A minibinder against a Rhodohalobacter protein, one step at a time

The starting design is a 70-residue minibinder with three helices and a short strand near its C-terminus. Its target is a regulator of ribonuclease activity B domain-containing protein from Rhodohalobacter barkolensis, or possibly one domain of it.

Target sequence: MKESPMDPIITNINREILEFIEQLDSDPDVERIITFWFYSNSEENIYRLAHHLQELSMKIGYCGKSCSDTHKYILISIKRLRPKIEMMNNLCTYFNEIAGRYDVAYDGWETQVEP

Starting design: MKKSFAELLLDSDDVDDEEIIELLKERIEEREKFRELIEKKINGLNPRDYIEVIIEFVKDTGYISVFFPQ

Computed backbone of the complex, before any changes:
């Protein structure tokens, strides 16, 4: 198995942000809905990635055309989870690698933090 | 009861829903504004400076976004 360590800058950003999110939560076990964003100019590639993620039982919240000036298609996958540092780093590494296999760009993750 | 964009996506089976598409457009626009601010203000930044920008955007939008380099 090939190991590709994530950029240390991104790892540090994830740590700081996840620590900030933990301070917002009164219950340390509360789950949050996390969206993971992918972009492509290839309709075929982004739908192939979406199908692959569905086979892995991931929720696809949206896959279709984008309003972006720089890419034509967006894929958003969703997980409800408690976003801990090790888990999020592993997910980000995985999504970046799998997106690359389909020639799709993994753009990152997002969550709403206001109630 | 207030539903977030992610809650609507999680509960919806219809990607052609006009409400979802409109909210998607808003989220895309907000993410691009934040990306531009990061790129404009933070060339070669350390993580602490990135966090400060994120916290400011959370106060304005209620969202945290982490971008991966392309």
């Amino acid at each position: 198995m090939k190991e590709s360590p994530m950029d240390p800058i991104i790892t540090n950003i994830n740590r700081e942000i996840l620590e900030f999110i933990e301070q917002l939560d009164s219950d340390p076990d509360v789950e949050r809905i996390i969206t993971f964003w992918f972009y492509s100019n290839s309709e075929e590639n982004i739908y192939r990635l979406a199908h692959h993620l569905q086979e892995l039982s991931m929720k696809i919240g949206y896959c279709g055309k984008s309003c972006s000036d720089t890419h034509k298609y967006i894929l958003i996958s969703i997980k409800r989870l408690r976003p801990k540092i090790e888990m999020m780093n592993n997910l980000c590494t995985y999504f970046n690698e799998i997106a690359g296999r389909y020639d799709v760009a993994y753009d990152g993750w997002e969550t709403q933090v206001e109630p | 009861m207030k539903k977030s964009f992610a809650e609507l996506l999680l509960d919806s089976d219809d990607v052609d829903d006009e409400e979802i598409i409109e909210l998607l457009k808003e989220r895309i626009e907000e993410r691009e504004k934040f990306r531009e601010l990061i790129e404009k203000k933070i060339n070669g930044l350390n993580p602490r400076d990135y966090i400060e920008v994120i916290i400011e955007f959370v106060k304005d939008t209620g969202y945290i976004s982490v971008f991966f380099p392309q």

All structures and effects described here come from computation, not experiment.

The binder's strand pairs with the edge of the target's sheet, with backbone hydrogen bonds from Gly62, Ile64, Val66 and Phe68 to target Val113, Thr111, Trp109 and Asp107, respectively. On one side, the strand and third helix cover a target helix bearing Ile13, Ile17, Phe20 and Ile21. On the other, the first two helices lie across target Ile33, Trp37, Tyr62 and Ile78, while binder Arg27, Arg31 and Arg35 form salt bridges to the target's acidic patch of Asp107 and Glu110. Each step mutates the working design, the best so far, and is compared with it.

The first step changes proline 47 to lysine and tyrosine 63 to leucine, a pair predicted to be tolerated, without gain. Pro47, in the third helix, only grazes the target, and lysine finds no lasting partner. On the strand, leucine lies against target Glu110 and Gln112 as tyrosine does, suggesting that these contacts do not need an aromatic ring. Neither mutation is kept.

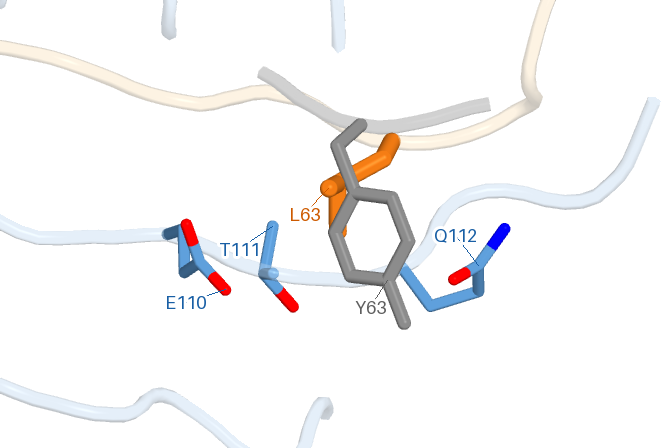
Tyrosine 63 to leucine, with the old side chain in gray, the new one in orange, and target Glu110, Thr111 and Gln112 in blue. Each close-up shows one of several predicted models, with close polar atoms joined by dashes; the text goes by what most predictions agree on, which may be fewer bonds.

Changing glutamine 70 to asparagine is expected to make little difference. The terminal glutamine hydrogen-bonds to the backbone of target Tyr106, which the shorter asparagine hardly reaches. A bond at a potentially mobile chain end may be worth little. Gln70 stays.

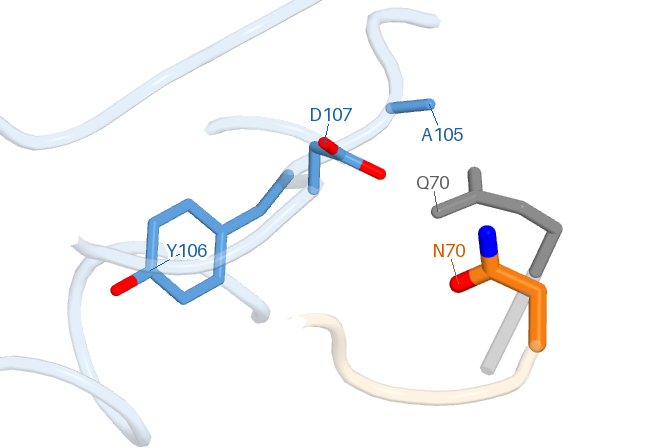
Glutamine 70 to asparagine, beside target Ala105, Tyr106 and Asp107.

Valine 15 to asparagine is predicted to be neutral. Valine, in the loop between the first two helices, rests on target Tyr62, whereas the polar asparagine makes no consistent contact. This hydrophobic contact appears dispensable, and the working design is unchanged.

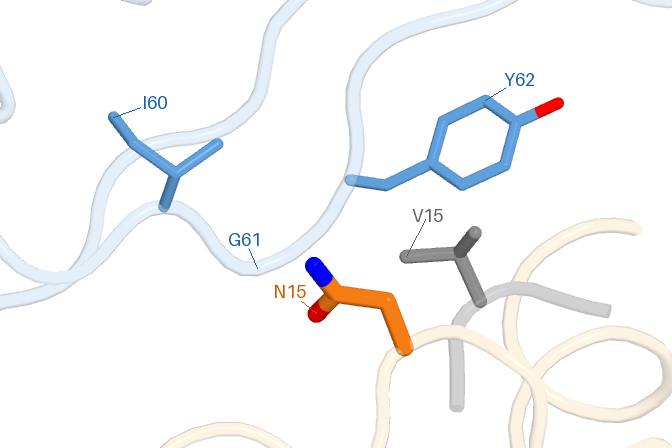
Valine 15 to asparagine, near target Ile60, Gly61 and Tyr62.

With arginine 27 to lysine and arginine 31 to methionine, the design is expected to be a weaker binder. Both second-helix positions still touch target Trp37, and lysine preserves the salt bridge to target Glu110. Uncharged methionine, however, cannot replace Arg31's bridges to target Asp107 and Glu110. That is a plausible cause, though the mutations are not tested separately. Both arginines remain.

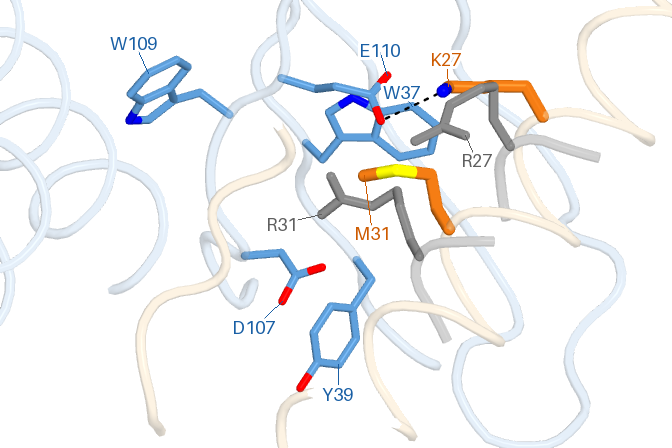
Arginine 27 to lysine and arginine 31 to methionine, with target Trp37, Asp107 and Glu110.

Methionine 1 to arginine is predicted to be advantageous. Neither residue holds a steady contact with the target from the N-terminus, and elsewhere some packing is lost, including that of binder Val58 on target Val113. Extra positive charge might suit this acidic target at a distance, but the contacts do not explain the gain. Arg1 enters the working design.

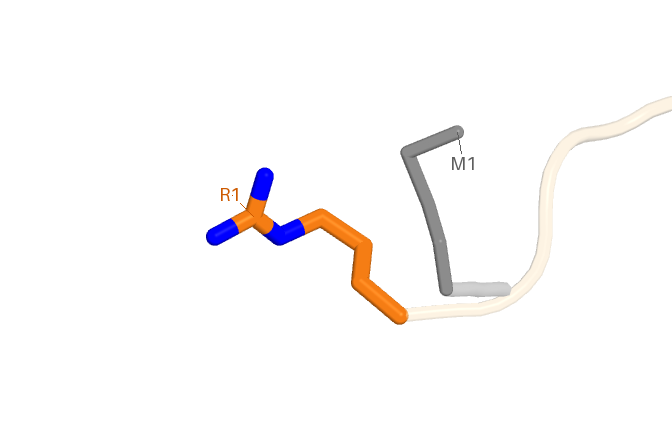
Methionine 1 to arginine, with no target residue near enough to draw.

Next come valine 66 to methionine and phenylalanine 68 to glutamine, together predicted to be tolerated. Methionine keeps valine's contacts with target Ile17 and Trp109 and extends to Asn14 and Leu18. Glutamine stays against target Cys92 and Tyr106 but gives up the ring's contacts with Ile10, Ile13, Gly108 and Trp109. Both positions retain their backbone hydrogen bonds, and the added packing may offset the lost packing. The pair is not adopted.

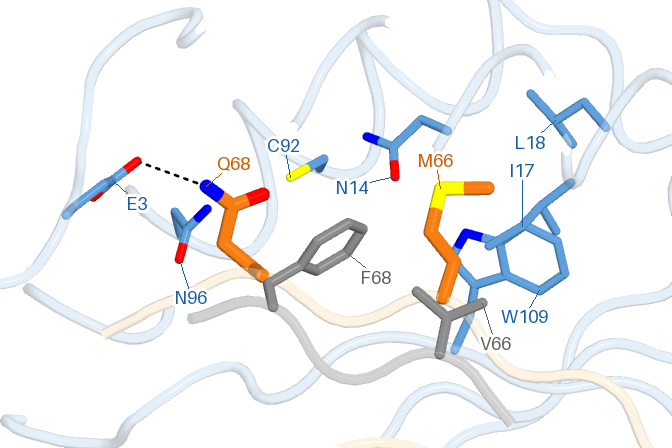
Valine 66 to methionine and phenylalanine 68 to glutamine, among target Asn14, Ile17, Leu18, Cys92 and Trp109.

Mutating serine 65 to phenylalanine is predicted to be damaging. This strand serine hydrogen-bonds to target Glu110, while phenylalanine merely leans against it. A bulky nonpolar ring is probably a poor neighbour for a carboxylate that also pairs with the binder's arginines. Ser65 is retained.

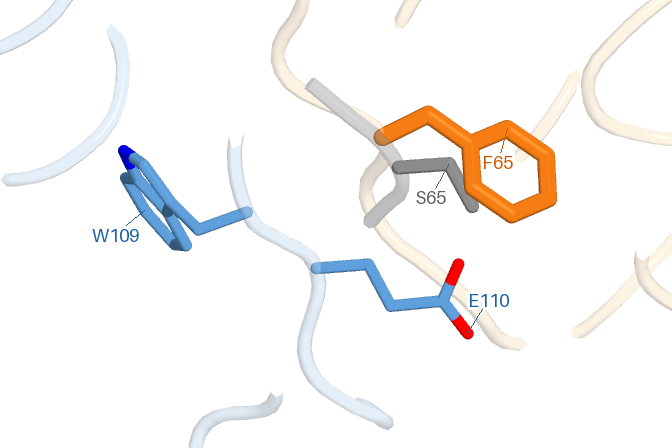
Serine 65 to phenylalanine, next to target Trp109 and Glu110.

Combining glutamate 7 to methionine with isoleucine 51 to threonine is expected to give a weaker binder. In the first helix, methionine meets target Ile33 just as glutamate does. In the third, threonine keeps target Glu16 and Ile17 and adds Ile13, so lost contacts do not account for the result. A polar hydroxyl may suit those isoleucines poorly, but either mutation could be responsible, and both are dropped.

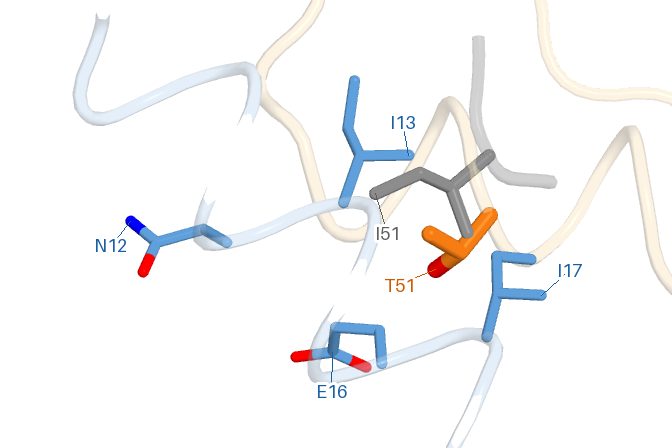
Isoleucine 51 to threonine, facing target Ile13, Glu16 and Ile17.

Isoleucine 64 to arginine is predicted to be severely damaging. Isoleucine points from the strand into a hydrophobic pocket of target Ile17, Phe20, Ile21, Trp109 and Val113. Arginine loses all that packing, and its backbone bonds to target Val113 instead of Thr111. The binder shifts, and its Gly62 loses its own bond to Val113. The likely reason is that the pocket cannot house a long, charged side chain, which upsets the strand pairing. Ile64 stays.

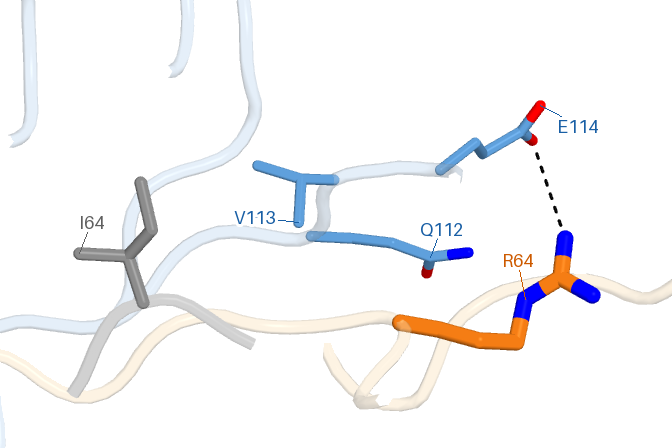
Isoleucine 64 to arginine, with the old binder overlaid on the new pose beside target Gln112, Val113 and Glu114.

The design carrying isoleucine 42 to tyrosine and phenylalanine 67 to isoleucine is expected to be a stronger binder. Loop position 42 has no stable target contact before or after. On the strand, Phe67 only brushes target Ile13 and Asp107, whereas isoleucine settles against Asp107. Binder Arg31, Pro47 and Val58 also gain packing on target Glu110, Glu16 and Val113, respectively. Beta-branched isoleucine favors strand geometry and may steady the pairing, although its share of the gain is not isolated. Both mutations join Arg1 in the working design.

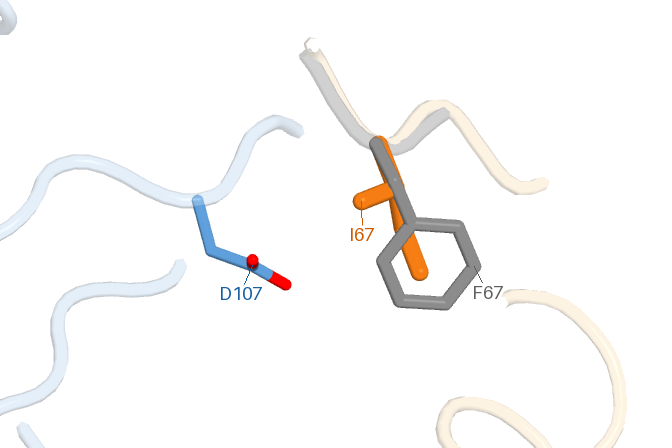
Phenylalanine 67 to isoleucine, alongside target Asp107.

Changing isoleucine 20 to phenylalanine is predicted to be damaging. The ring reaches from the second helix to target Tyr62, where isoleucine has no regular contact. Meanwhile binder Phe5 gains contact with target Trp37, and binder Glu7 leaves target Ile33. The larger residue may disturb how the helices sit, so a new contact need not be a benefit. The mutation is discarded.

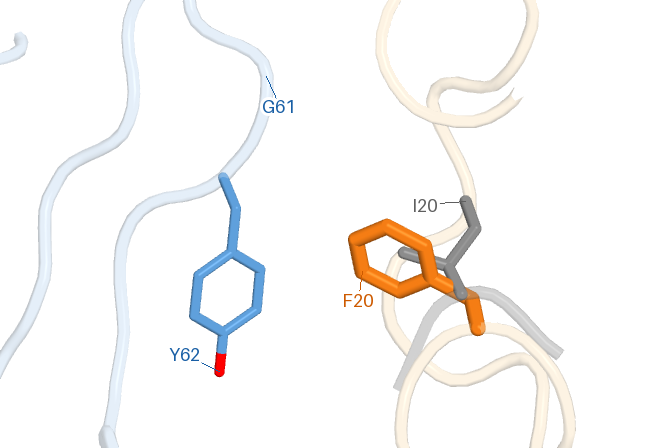
Isoleucine 20 to phenylalanine, by target Gly61 and Tyr62.

Arginine 35 to proline yields what is expected to be a weaker binder. The salt bridge to target Asp107 disappears, and proline offers no contact in its place. Lacking a backbone amide hydrogen, proline may also distort the second helix, which would fit nearby Arg31 losing its packing on target Glu110. Arg35 remains.

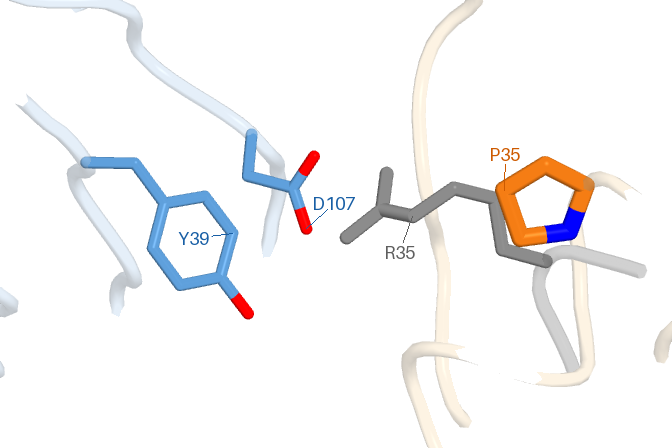
Arginine 35 to proline, with target Tyr39 and Asp107.

Together, isoleucine 64 to alanine and valine 66 to alanine are predicted to be tolerated. Ala64 loses target Phe20 but touches Ile17, Ile21 and Val113, while Ala66 loses target Ile17 but holds Trp109. Their backbone hydrogen bonds survive, and binder Val58 picks up Phe20. Set against the arginine result, this suggests that the pocket copes with a small side chain much better than a long, charged one. With no gain, the alanines are not kept.

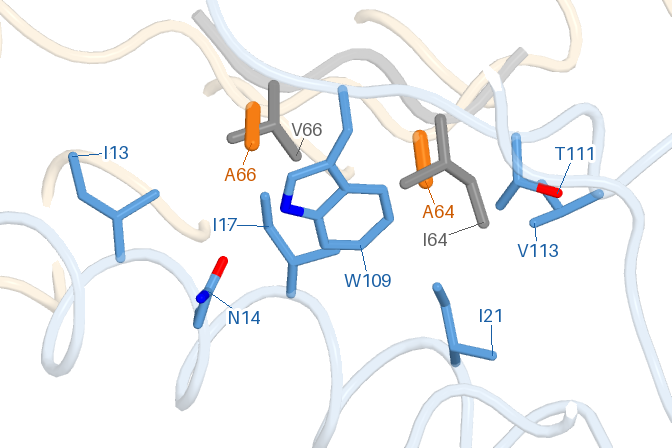
Isoleucine 64 to alanine and valine 66 to alanine, opposite target Ile17, Ile21, Trp109, Thr111 and Val113.

The pairing of tyrosine 63 to tryptophan with proline 69 to valine is predicted to be damaging. Tryptophan keeps target Glu110 and Gln112 and adds Thr111, though binder Ser4 loses its hydrogen bond to Gln112. In the tail, valine gives up proline's contacts with target Ile9 and Ile13. The Ser4 bond also vanishes in tolerated variants, so the cost more likely lies in tryptophan's bulk or the loss of proline's packing and rigidity. Neither mutation goes forward.

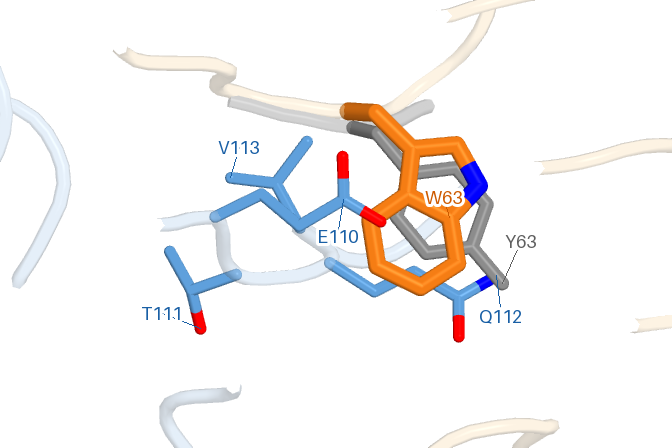
Tyrosine 63 to tryptophan, along target Glu110, Thr111 and Gln112.

With isoleucine 55 to tyrosine and isoleucine 64 to alanine, binding is expected to stay about the same. Tyrosine takes over the third helix's contact with target Phe20. Alanine again touches target Ile17 and Ile21 and keeps the backbone bond to Thr111, while binder Val58 again meets Phe20, perhaps compensating for the smaller residue. The working design stands.

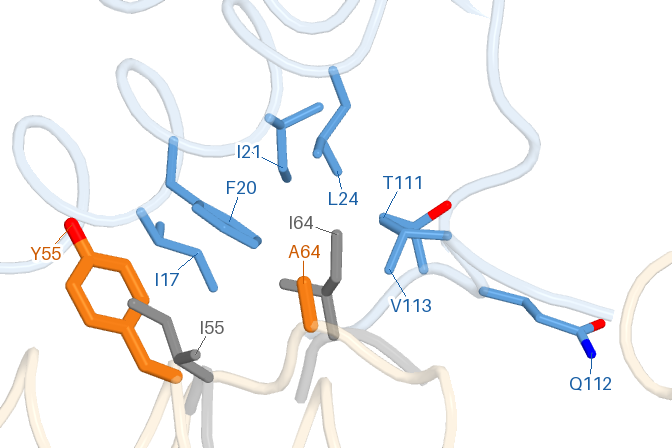
Isoleucine 55 to tyrosine and isoleucine 64 to alanine, around target Ile17, Phe20, Ile21 and Thr111.

Leucine 24 to valine, made with valine 66 to serine, is predicted to be tolerated. Val24 keeps the second helix on target Tyr62 and adds Ile76. Ser66 loses target Ile17 but preserves the strand pairing with Trp109 and makes a further hydrogen bond to that residue's backbone. Satisfying its hydroxyl in this way may let serine sit in otherwise hydrophobic surroundings. The pair is set aside.

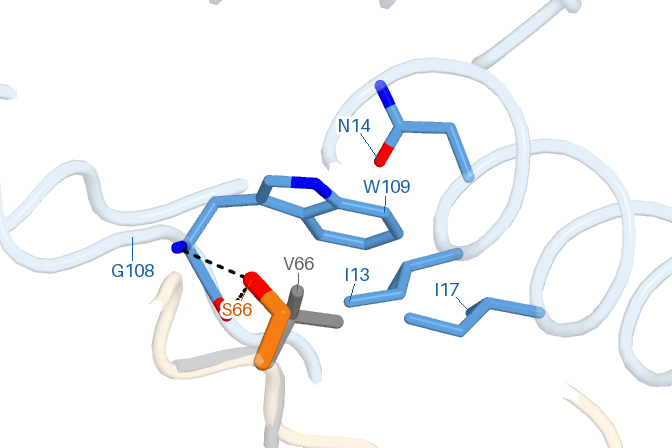
Valine 66 to serine, near target Ile17, Gly108 and Trp109.

Isoleucine 64 to valine and isoleucine 67 to leucine are jointly predicted to be neutral. Valine loses target Phe20 but occupies the pocket against Ile21, Trp109 and Val113, still bonded to Thr111. Leucine only skims target Ile10 and Asp107, which cautions against crediting the earlier gain to Ile67's packing or branching alone. Both isoleucines stay.

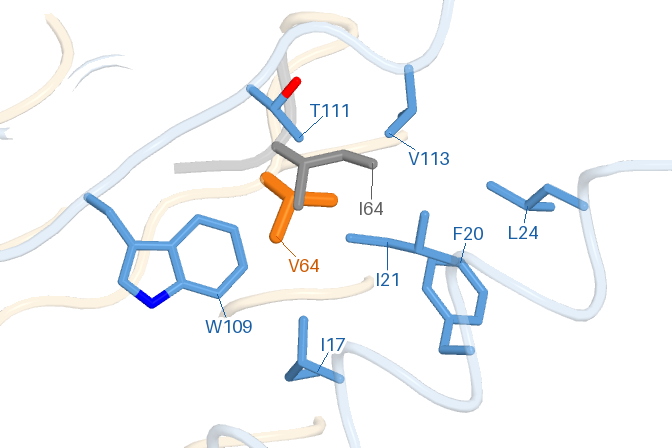
Isoleucine 64 to valine, among target Phe20, Ile21, Trp109, Thr111 and Val113.

On its own, valine 66 to tyrosine is predicted to be tolerated. The ring adds target Ile13 to the contacts with Ile17 and Trp109, and the backbone pairing holds. Binder Val58 and Ile64 lose packing on target Val113 and Thr111, respectively. The site seems to have room for a large residue without rewarding it, and Val66 is retained.

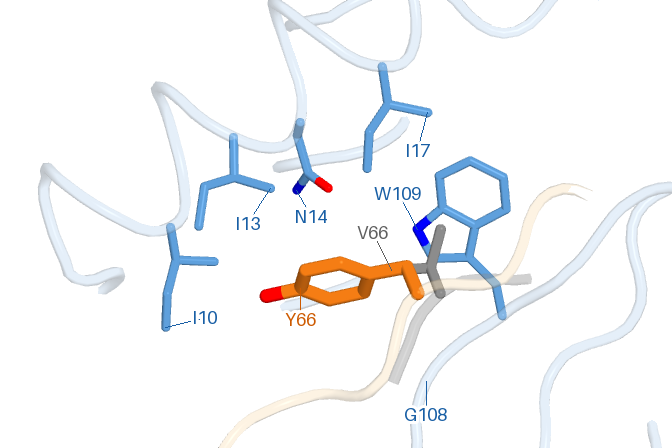
Valine 66 to tyrosine, beside target Ile13, Ile17 and Trp109.

After phenylalanine 5 to leucine and isoleucine 54 to arginine, the design is expected to be a much weaker binder. Phe5, in the first helix, makes only glancing contact with target Trp37, Ile76 and Gln112, and leucine makes none that persists. Arg54 still reaches from the third helix to target Ile17, but brings a charge to that hydrophobic surface. Burying it could be costly, although the modest contact changes do not establish this and Leu5 may contribute. Both mutations are rejected.

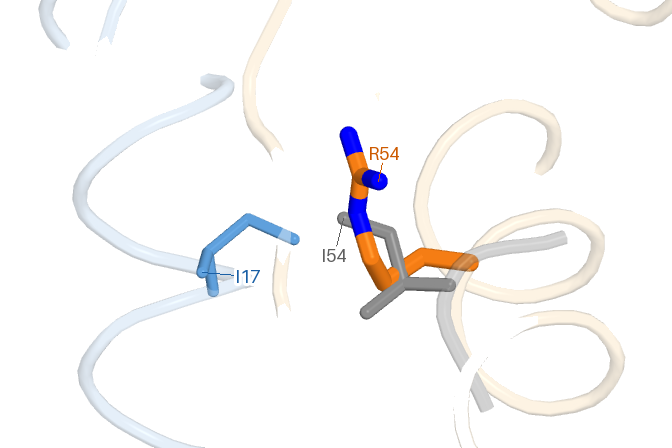
Isoleucine 54 to arginine, against target Ile17.

The best design overall carries methionine 1 to arginine, isoleucine 42 to tyrosine and phenylalanine 67 to isoleucine. It is expected to be a much stronger binder than the starting design, and its interface is modelled with confidence. Of the mutated residues, only Ile67 steadily touches the target, so direct contacts leave much of the improvement unexplained.

Final design: RKKSFAELLLDSDDVDDEEIIELLKERIEEREKFRELIEKKYNGLNPRDYIEVIIEFVKDTGYISVIFPQ

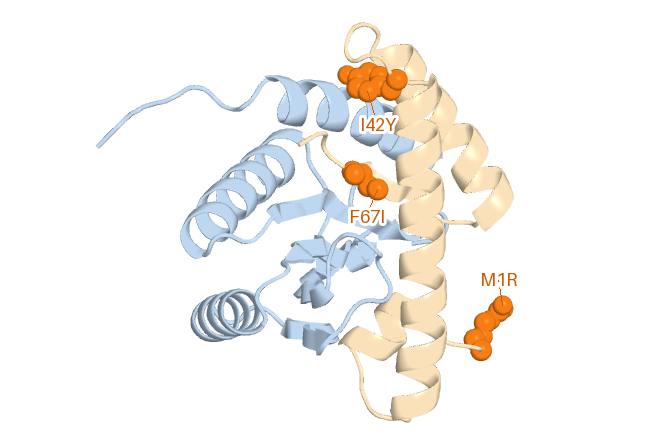
The final complex, with the target in pale blue, the binder in pale orange and the side chains that differ from the start as orange spheres.

For this target, the predictions favor a binder whose residues 62 to 68 pair, backbone to backbone, with the target's edge from Asp107 to Val113. Binder position 64 suits a nonpolar side chain, with isoleucine, valine and alanine all accommodated, while position 66 accepts a wide range of sizes as long as the pairing holds. The predictions also favor serine at 65 for hydrogen bonding to target Glu110, and positive residues at 27, 31 and 35 facing target Asp107 and Glu110. Hydrophobic residues at binder positions 51, 54 and 55 appear best suited to the surface around target Ile17 and Phe20.

The changes to avoid are arginine at 64, phenylalanine at 20 or 65, and proline at 35. Paired mutations also cast suspicion on a charge at 54, a polar residue at 51, an uncharged residue at 31 and the loss of Pro69. Across these steps, matching charge and polarity to each patch of the target appears to matter more than adding contacts.